The target is a dinitrogenase iron-molybdenum cofactor biosynthesis domain-containing protein from Eubacteriales, possibly one domain of it: MKKKTGFIFMGPYDPKVHHATFDTKVFTGNICTACNLEEAKEVACRMMADGVGMIELCGAFGAEGAQEIIKATEGKVAVGYVVHDREQDPLFEEFFKKKKPQND
The starting binder is a nanobody, with residues counted straight along the chain: QVQLQESGGGLVQAGGSLRLSCAGSGRALSNYPVAWFRQAPGKEREFVSSIDGVFNMIVYRDSVKGRFTIARDNAANAVYLQMNSLKPEDTAVYYCAARAFYSRDYYWGQGTQVTVSS
Every structure and every change in binding described here is computed, not measured: a structure prediction model rates the interface of each variant.

Gain, loss or no change from N56M+R99F? A large predicted loss, so the reference stays as it is. N56, in CDR2, only grazes the target's C35 and N36, while R99, in CDR3, lightly touches G59, A60, F61 and G62. The model can't place either new side chain with confidence. R99F removes a positive charge, which may matter, but the pair doesn't show which substitution does the harm.

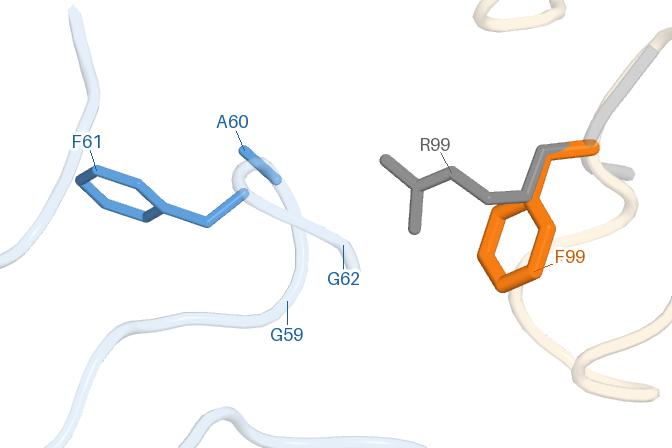
R99F laid onto the earlier design's pose, with the old side chain in gray, the new one in orange and the target's G59, A60, F61 and G62 in blue. Here and below, any dashes link polar atoms that lie close in one sampled model; the description keeps to bonds found in a majority of the models.

Does R27K+S103G weaken or strengthen binding to the target? Neither; predicted binding is steady, and the reference is kept. In CDR1, K27 keeps R27's salt bridge with the target's E93, as expected when one positive side chain replaces another. In CDR3, S103 packs against the target's H84, and G103, with no side chain, makes only slight contact with H84 and D89. Elsewhere, binder residues N31, V54 and F55 lose contacts with the target's F96, while F101 and Y102 pick up new ones with A60 and C58.

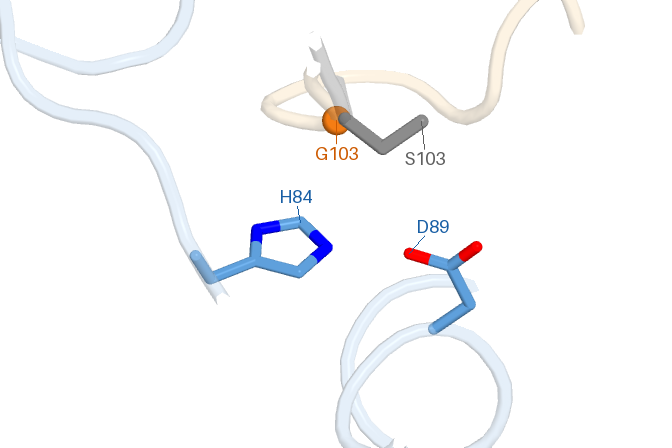
S103G, shown with the target's H84 and D89.

Does M57Q+F101N disrupt the binder's association with the target? Yes, the model expects severe disruption, and the reference is unchanged. M57, in CDR2, packs against the target's M10, L37 and F61; F101, in CDR3, packs against F92 and E93. Neither replacement gets a reliable placement. Polar N101 is probably a poorer partner for F92's ring than a nonpolar side chain, though Q57 could equally be at fault.

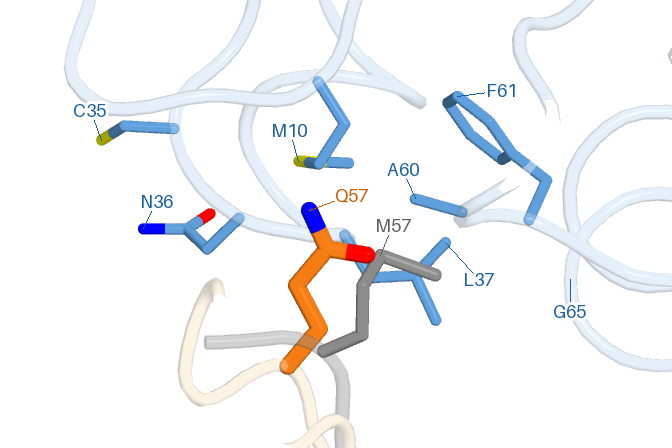
M57Q laid onto the earlier design's pose, with the target's M10, C35, N36, L37, A60, F61 and G65.

What does D52N+R99S do to binding? It weakens it greatly, by prediction, and neither substitution is carried forward. D52, in CDR2, has slight contact with the target's A60, and R99 has its light contacts with G59 through G62. Both substitutions swap a charged side chain for a neutral one. Losing the positive charge at 99 is a possible cause, but the two effects can't be separated.

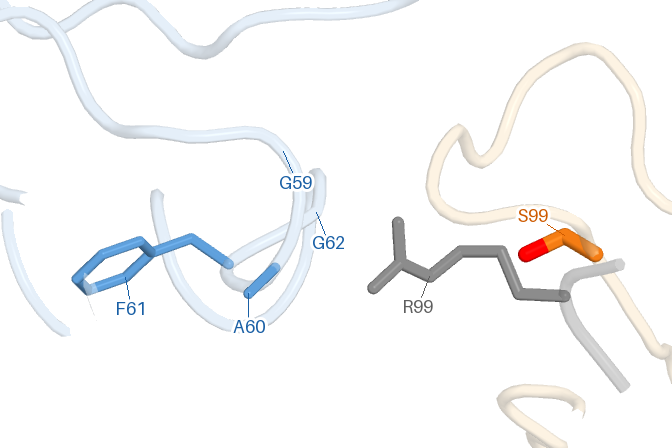
R99S, shown with the target's G59, A60, F61 and G62.

Gain, loss or no change from M57F? A predicted loss, and the reference stands. This substitution is made alone, so the result belongs to position 57. M57 is a flexible side chain lying against the target's M10, L37 and F61. F57 is also nonpolar, but its ring is bulkier and more rigid, and it probably fits less well there. The model settles on no dependable position for it.

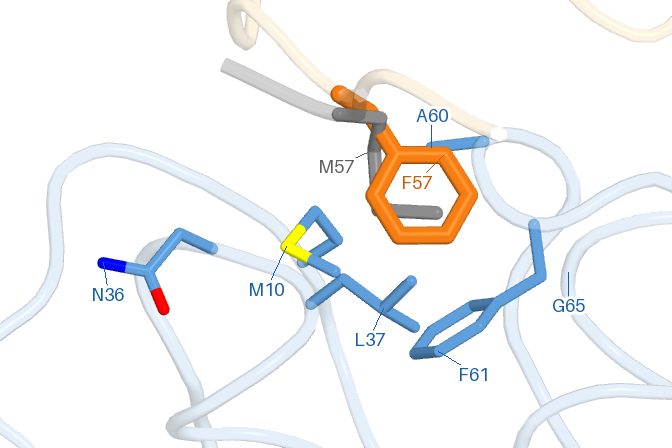
M57F, shown with the target's M10, N36, L37, A60, F61 and G65.

Does R99W+R104F weaken or strengthen binding to the target? It weakens it, with a large predicted drop, so the reference is retained. Both residues are in CDR3: R99 lightly touches the target's G59 to G62, and R104 packs against V83. The variant trades two positive charges for two large aromatic rings, neither placed with confidence. The lost charge at 99 may contribute, but the pair leaves each share unknown.

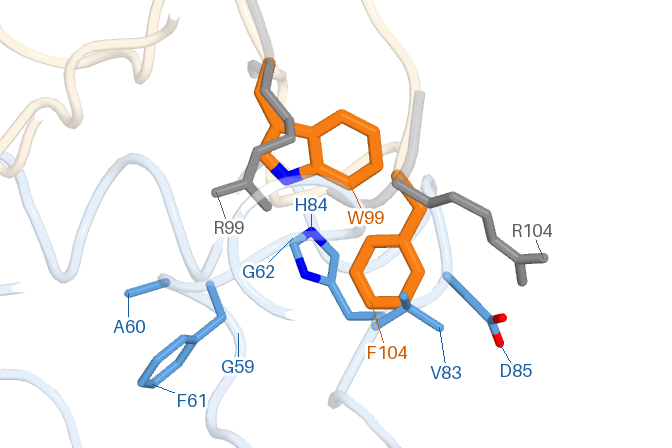
R99W and R104F laid onto the earlier design's pose, with the target's G59, A60, F61, G62, V83, H84 and D85.

Does F55M+M57F disrupt the binder's association with the target? Yes, association is predicted to be weaker, and the reference remains in place. F55, in CDR2, packs against the target's M10, G11, A60 and F96, beside the patch M57 covers. M57F is already unfavorable in the model by itself, so it probably accounts for at least part of this loss. What F55M adds can't be read from the pair.

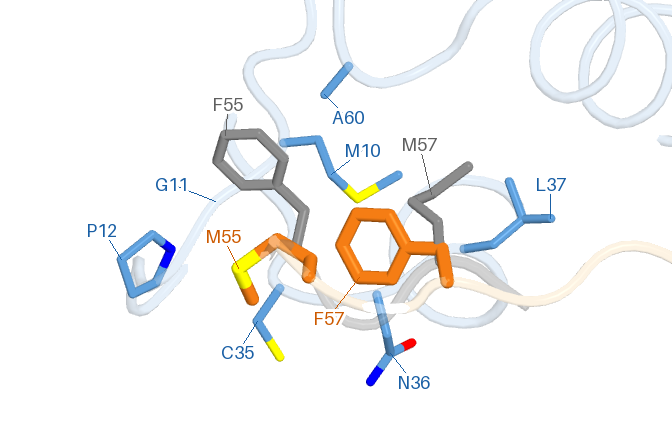
F55M and M57F, shown with the target's M10, G11, P12, C35, N36, L37 and A60.

What does N31R+Y106W do to binding? It weakens it greatly in the model, and the reference doesn't change. N31, in CDR1, uses its side chain to hydrogen-bond with the backbone of the target's F96. Y106, in CDR3, hydrogen-bonds with E64. Neither new side chain has a trustworthy pose. R31 would bring positive charge near the target's K97 and K98, a plausible source of repulsion, but W106 may also be to blame.

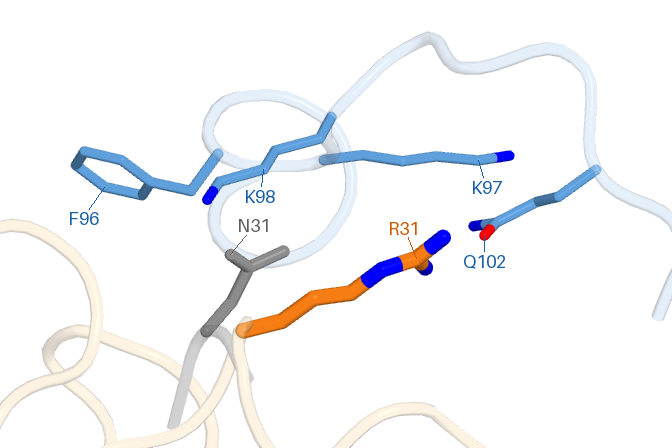
N31R, shown with the target's F96, K97, K98 and Q102.

Gain, loss or no change from Y102H+Y107H? A predicted loss, so both tyrosines stay in the reference. Y102 packs against the target's G59, A60 and F96, and Y107 against R86, both from CDR3. Histidine's ring is smaller and more polar than tyrosine's, so it likely covers the nonpolar surface around A60 and F96 less well. That reasoning applies to Y102H; the separate effect of Y107H is unknown.

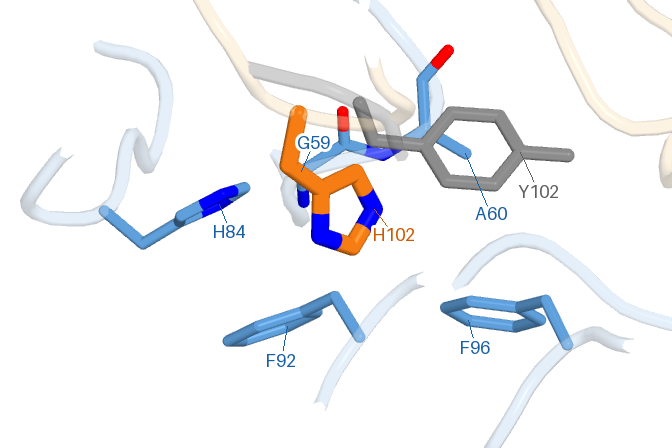
Y102H, shown with the target's G59, A60, H84, F92 and F96.

Does S30N weaken or strengthen binding to the target? Neither; the prediction is about level, and the reference keeps S30. This CDR1 residue only brushes the target's K98, and N30 does the same. Swapping one small polar side chain for another at the margin probably changes little. Two CDR3 contacts do disappear from the model, S103 with H84 and Y107 with R86, without a notable cost.

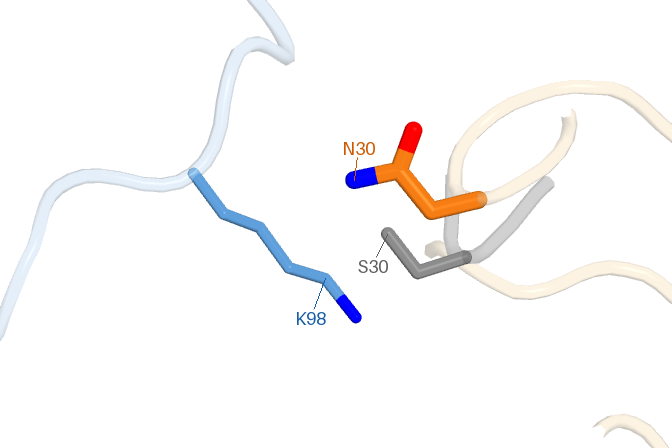
S30N, shown with the target's K98.

Does F101P+D105Y disrupt the binder's association with the target? No, association is predicted to improve, and both substitutions enter the reference. F101 packs against the target's F92 and E93, whereas P101 packs against E93 and F96. D105 has a salt bridge with R86; Y105 gives that up but still packs on R86, as an aromatic ring can against arginine. Several neighboring contacts are lost too, so the contacts alone don't explain the gain, and the pair doesn't divide the credit.

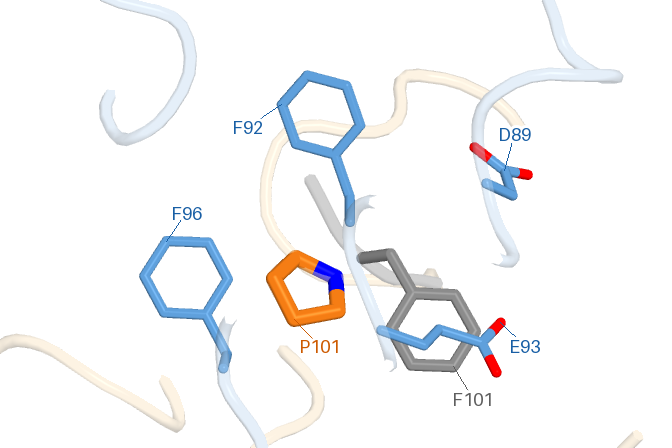
F101P, shown with the target's D89, F92, E93 and F96.

What does S103E+Y107D do to binding? It weakens it greatly, according to the model, and the updated reference is kept. In that reference, S103 hydrogen-bonds with the target's D89, and Y107 lightly touches the same residue. Both substitutions bring negative charge towards an aspartate that is itself negative, so repulsion is a likely reason. Which of the two does more damage is not resolved.

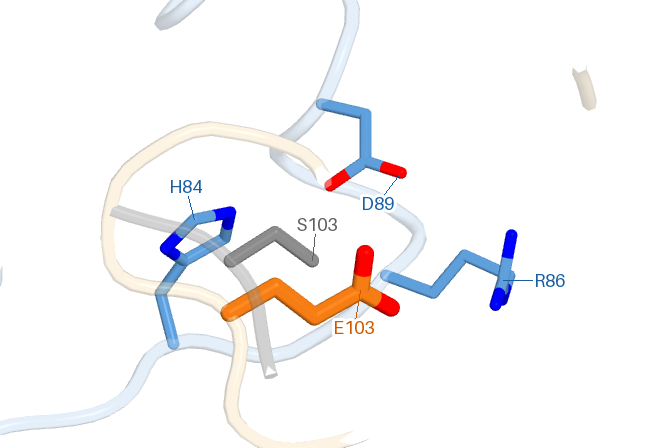
S103E, shown with the target's H84, R86 and D89.

Gain, loss or no change from R104D+Y106H? No notable change is predicted, and neither substitution is adopted. R104 packs against the target's V83, while D104 only skims Y81 and V83. Y106 gives up its hydrogen bond with E64, and H106 packs on R86 instead. Other contacts shift as well: R99 forms a salt bridge with E64, while N31 loses its hydrogen bond to F96. These gains and losses may roughly offset each other.

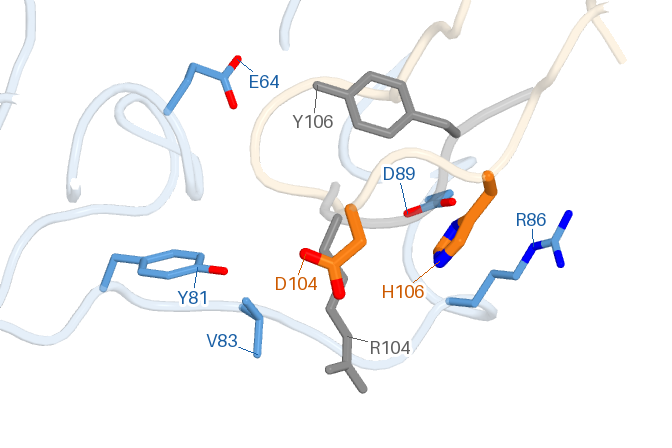
R104D and Y106H, shown with the target's E64, Y81, V83, R86 and D89.

Does R99Y+S103V weaken or strengthen binding to the target? It weakens it, with a large predicted loss, and the reference holds. R99Y removes the positive charge near the target's G59 to G62. S103V replaces a side chain that hydrogen-bonds with D89 by a nonpolar one that cannot. Either change could plausibly hurt, and the variant doesn't tell them apart.

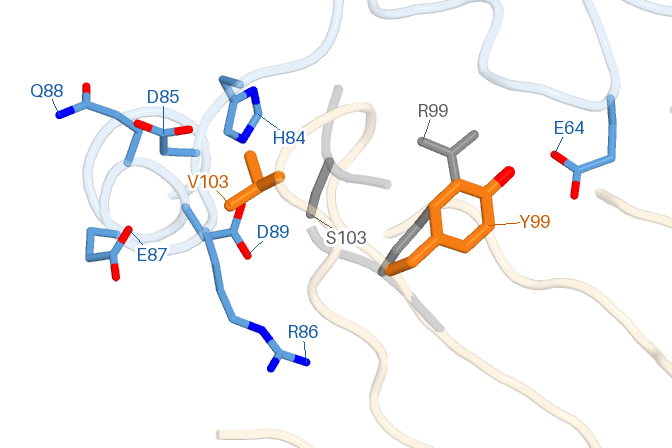
R99Y and S103V laid onto the earlier design's pose, with the target's E64, H84, D85, R86, E87, Q88 and D89.

Does F55W disrupt the binder's association with the target? No, association is predicted to strengthen, and W55 joins the reference. The substitution stands alone, so the gain is its own. F55 packs against the target's M10, G11 and A60; W55 keeps M10 and G11 and exchanges A60 for P12. Tryptophan's larger aromatic surface probably suits this nonpolar patch.

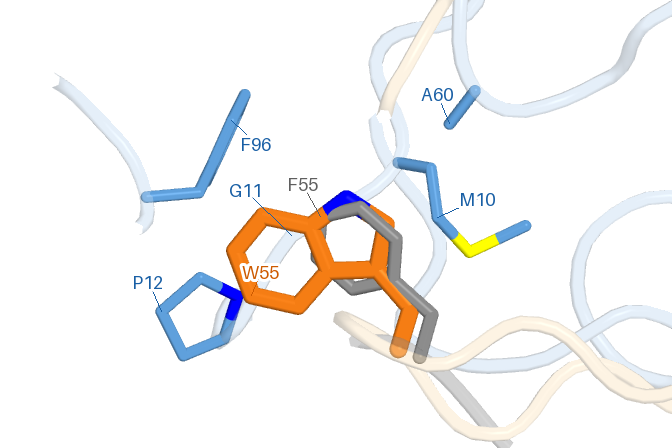
F55W, shown with the target's M10, G11, P12, A60 and F96.

What does W55Y+Y102F do to binding? It weakens it greatly, by prediction, so W55 and Y102 both stay. The contacts don't explain why. Y55 still packs against the target's M10, G11 and P12, and adds A60. F102 keeps its packing on G59, A60, F92 and F96, and its backbone still hydrogen-bonds with H84. Y55 has a smaller ring and F102 lacks tyrosine's hydroxyl, but the model gives no clear sign of which matters.

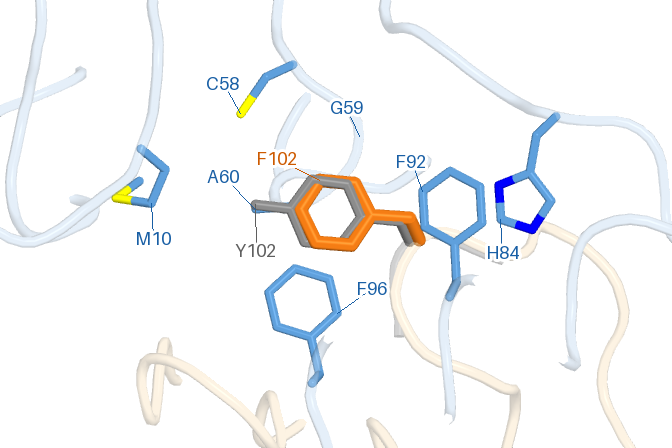
Y102F, shown with the target's M10, C58, G59, A60, H84, F92 and F96.

Gain, loss or no change from M57N+R99K? A predicted gain, and both substitutions are carried forward. M57 packs against the target's L37 and F61. N57 packs against N36 and L37, and its side chain hydrogen-bonds with the backbone of L37, which may help make up for the lost nonpolar contact. K99 keeps the positive charge of R99, though it touches only G62, and lightly. How the gain splits between them is unknown.

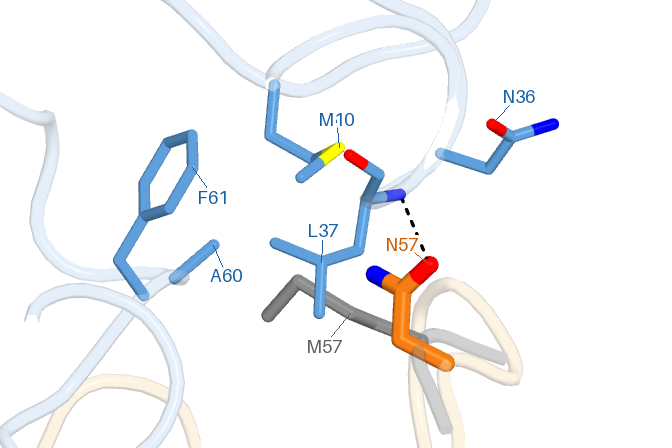
M57N, shown with the target's M10, N36, L37, A60 and F61.

The best design overall is this last reference, which carries F55W, M57N, R99K, F101P and D105Y and is predicted to bind far better than the start: QVQLQESGGGLVQAGGSLRLSCAGSGRALSNYPVAWFRQAPGKEREFVSSIDGVWNNIVYRDSVKGRFTIARDNAANAVYLQMNSLKPEDTAVYYCAAKAPYSRYYYWGQGTQVTVSS

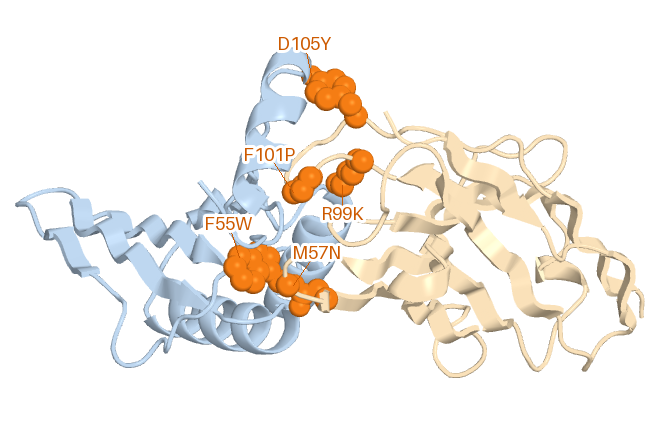
The whole final complex, with the target in pale blue, the binder in pale orange and the side chains that differ from the start as orange spheres.

What does this target want from a binder? At position 55, the predictions favor a large aromatic side chain against the target's M10, G11 and P12, with tryptophan ahead of phenylalanine. Position 57 faces L37 and N36, and asparagine is the favored choice there, though it arrived together with R99K. Phenylalanine at 57 is unfavorable by itself, and glutamine appears only in a losing pair, so being polar is not enough.

Position 99 seems to want a positive charge. Every neutral replacement tried there comes with a large predicted loss, while lysine comes with a gain. All of those variants carry a second substitution, so this is a strong hint rather than a clean result.

On the rest of CDR3, the predictions favor P101 against E93 and F96, and Y105 against R86, as a pair. Y102 is best left as tyrosine over G59, A60, F92 and F96, since both variants that change it lose. Position 103 sits near the target's D89 and suits a small side chain: serine can hydrogen-bond there and glycine is tolerated, but glutamate and valine appear only in losing pairs. In CDR1, a positive side chain at 27 pairs well with E93.

Positions 30 and 104 look more forgiving, although R104F falls in a losing pair. The main things to avoid are added negative charge near D89, added positive charge near K97 and K98, and a rigid ring at position 57.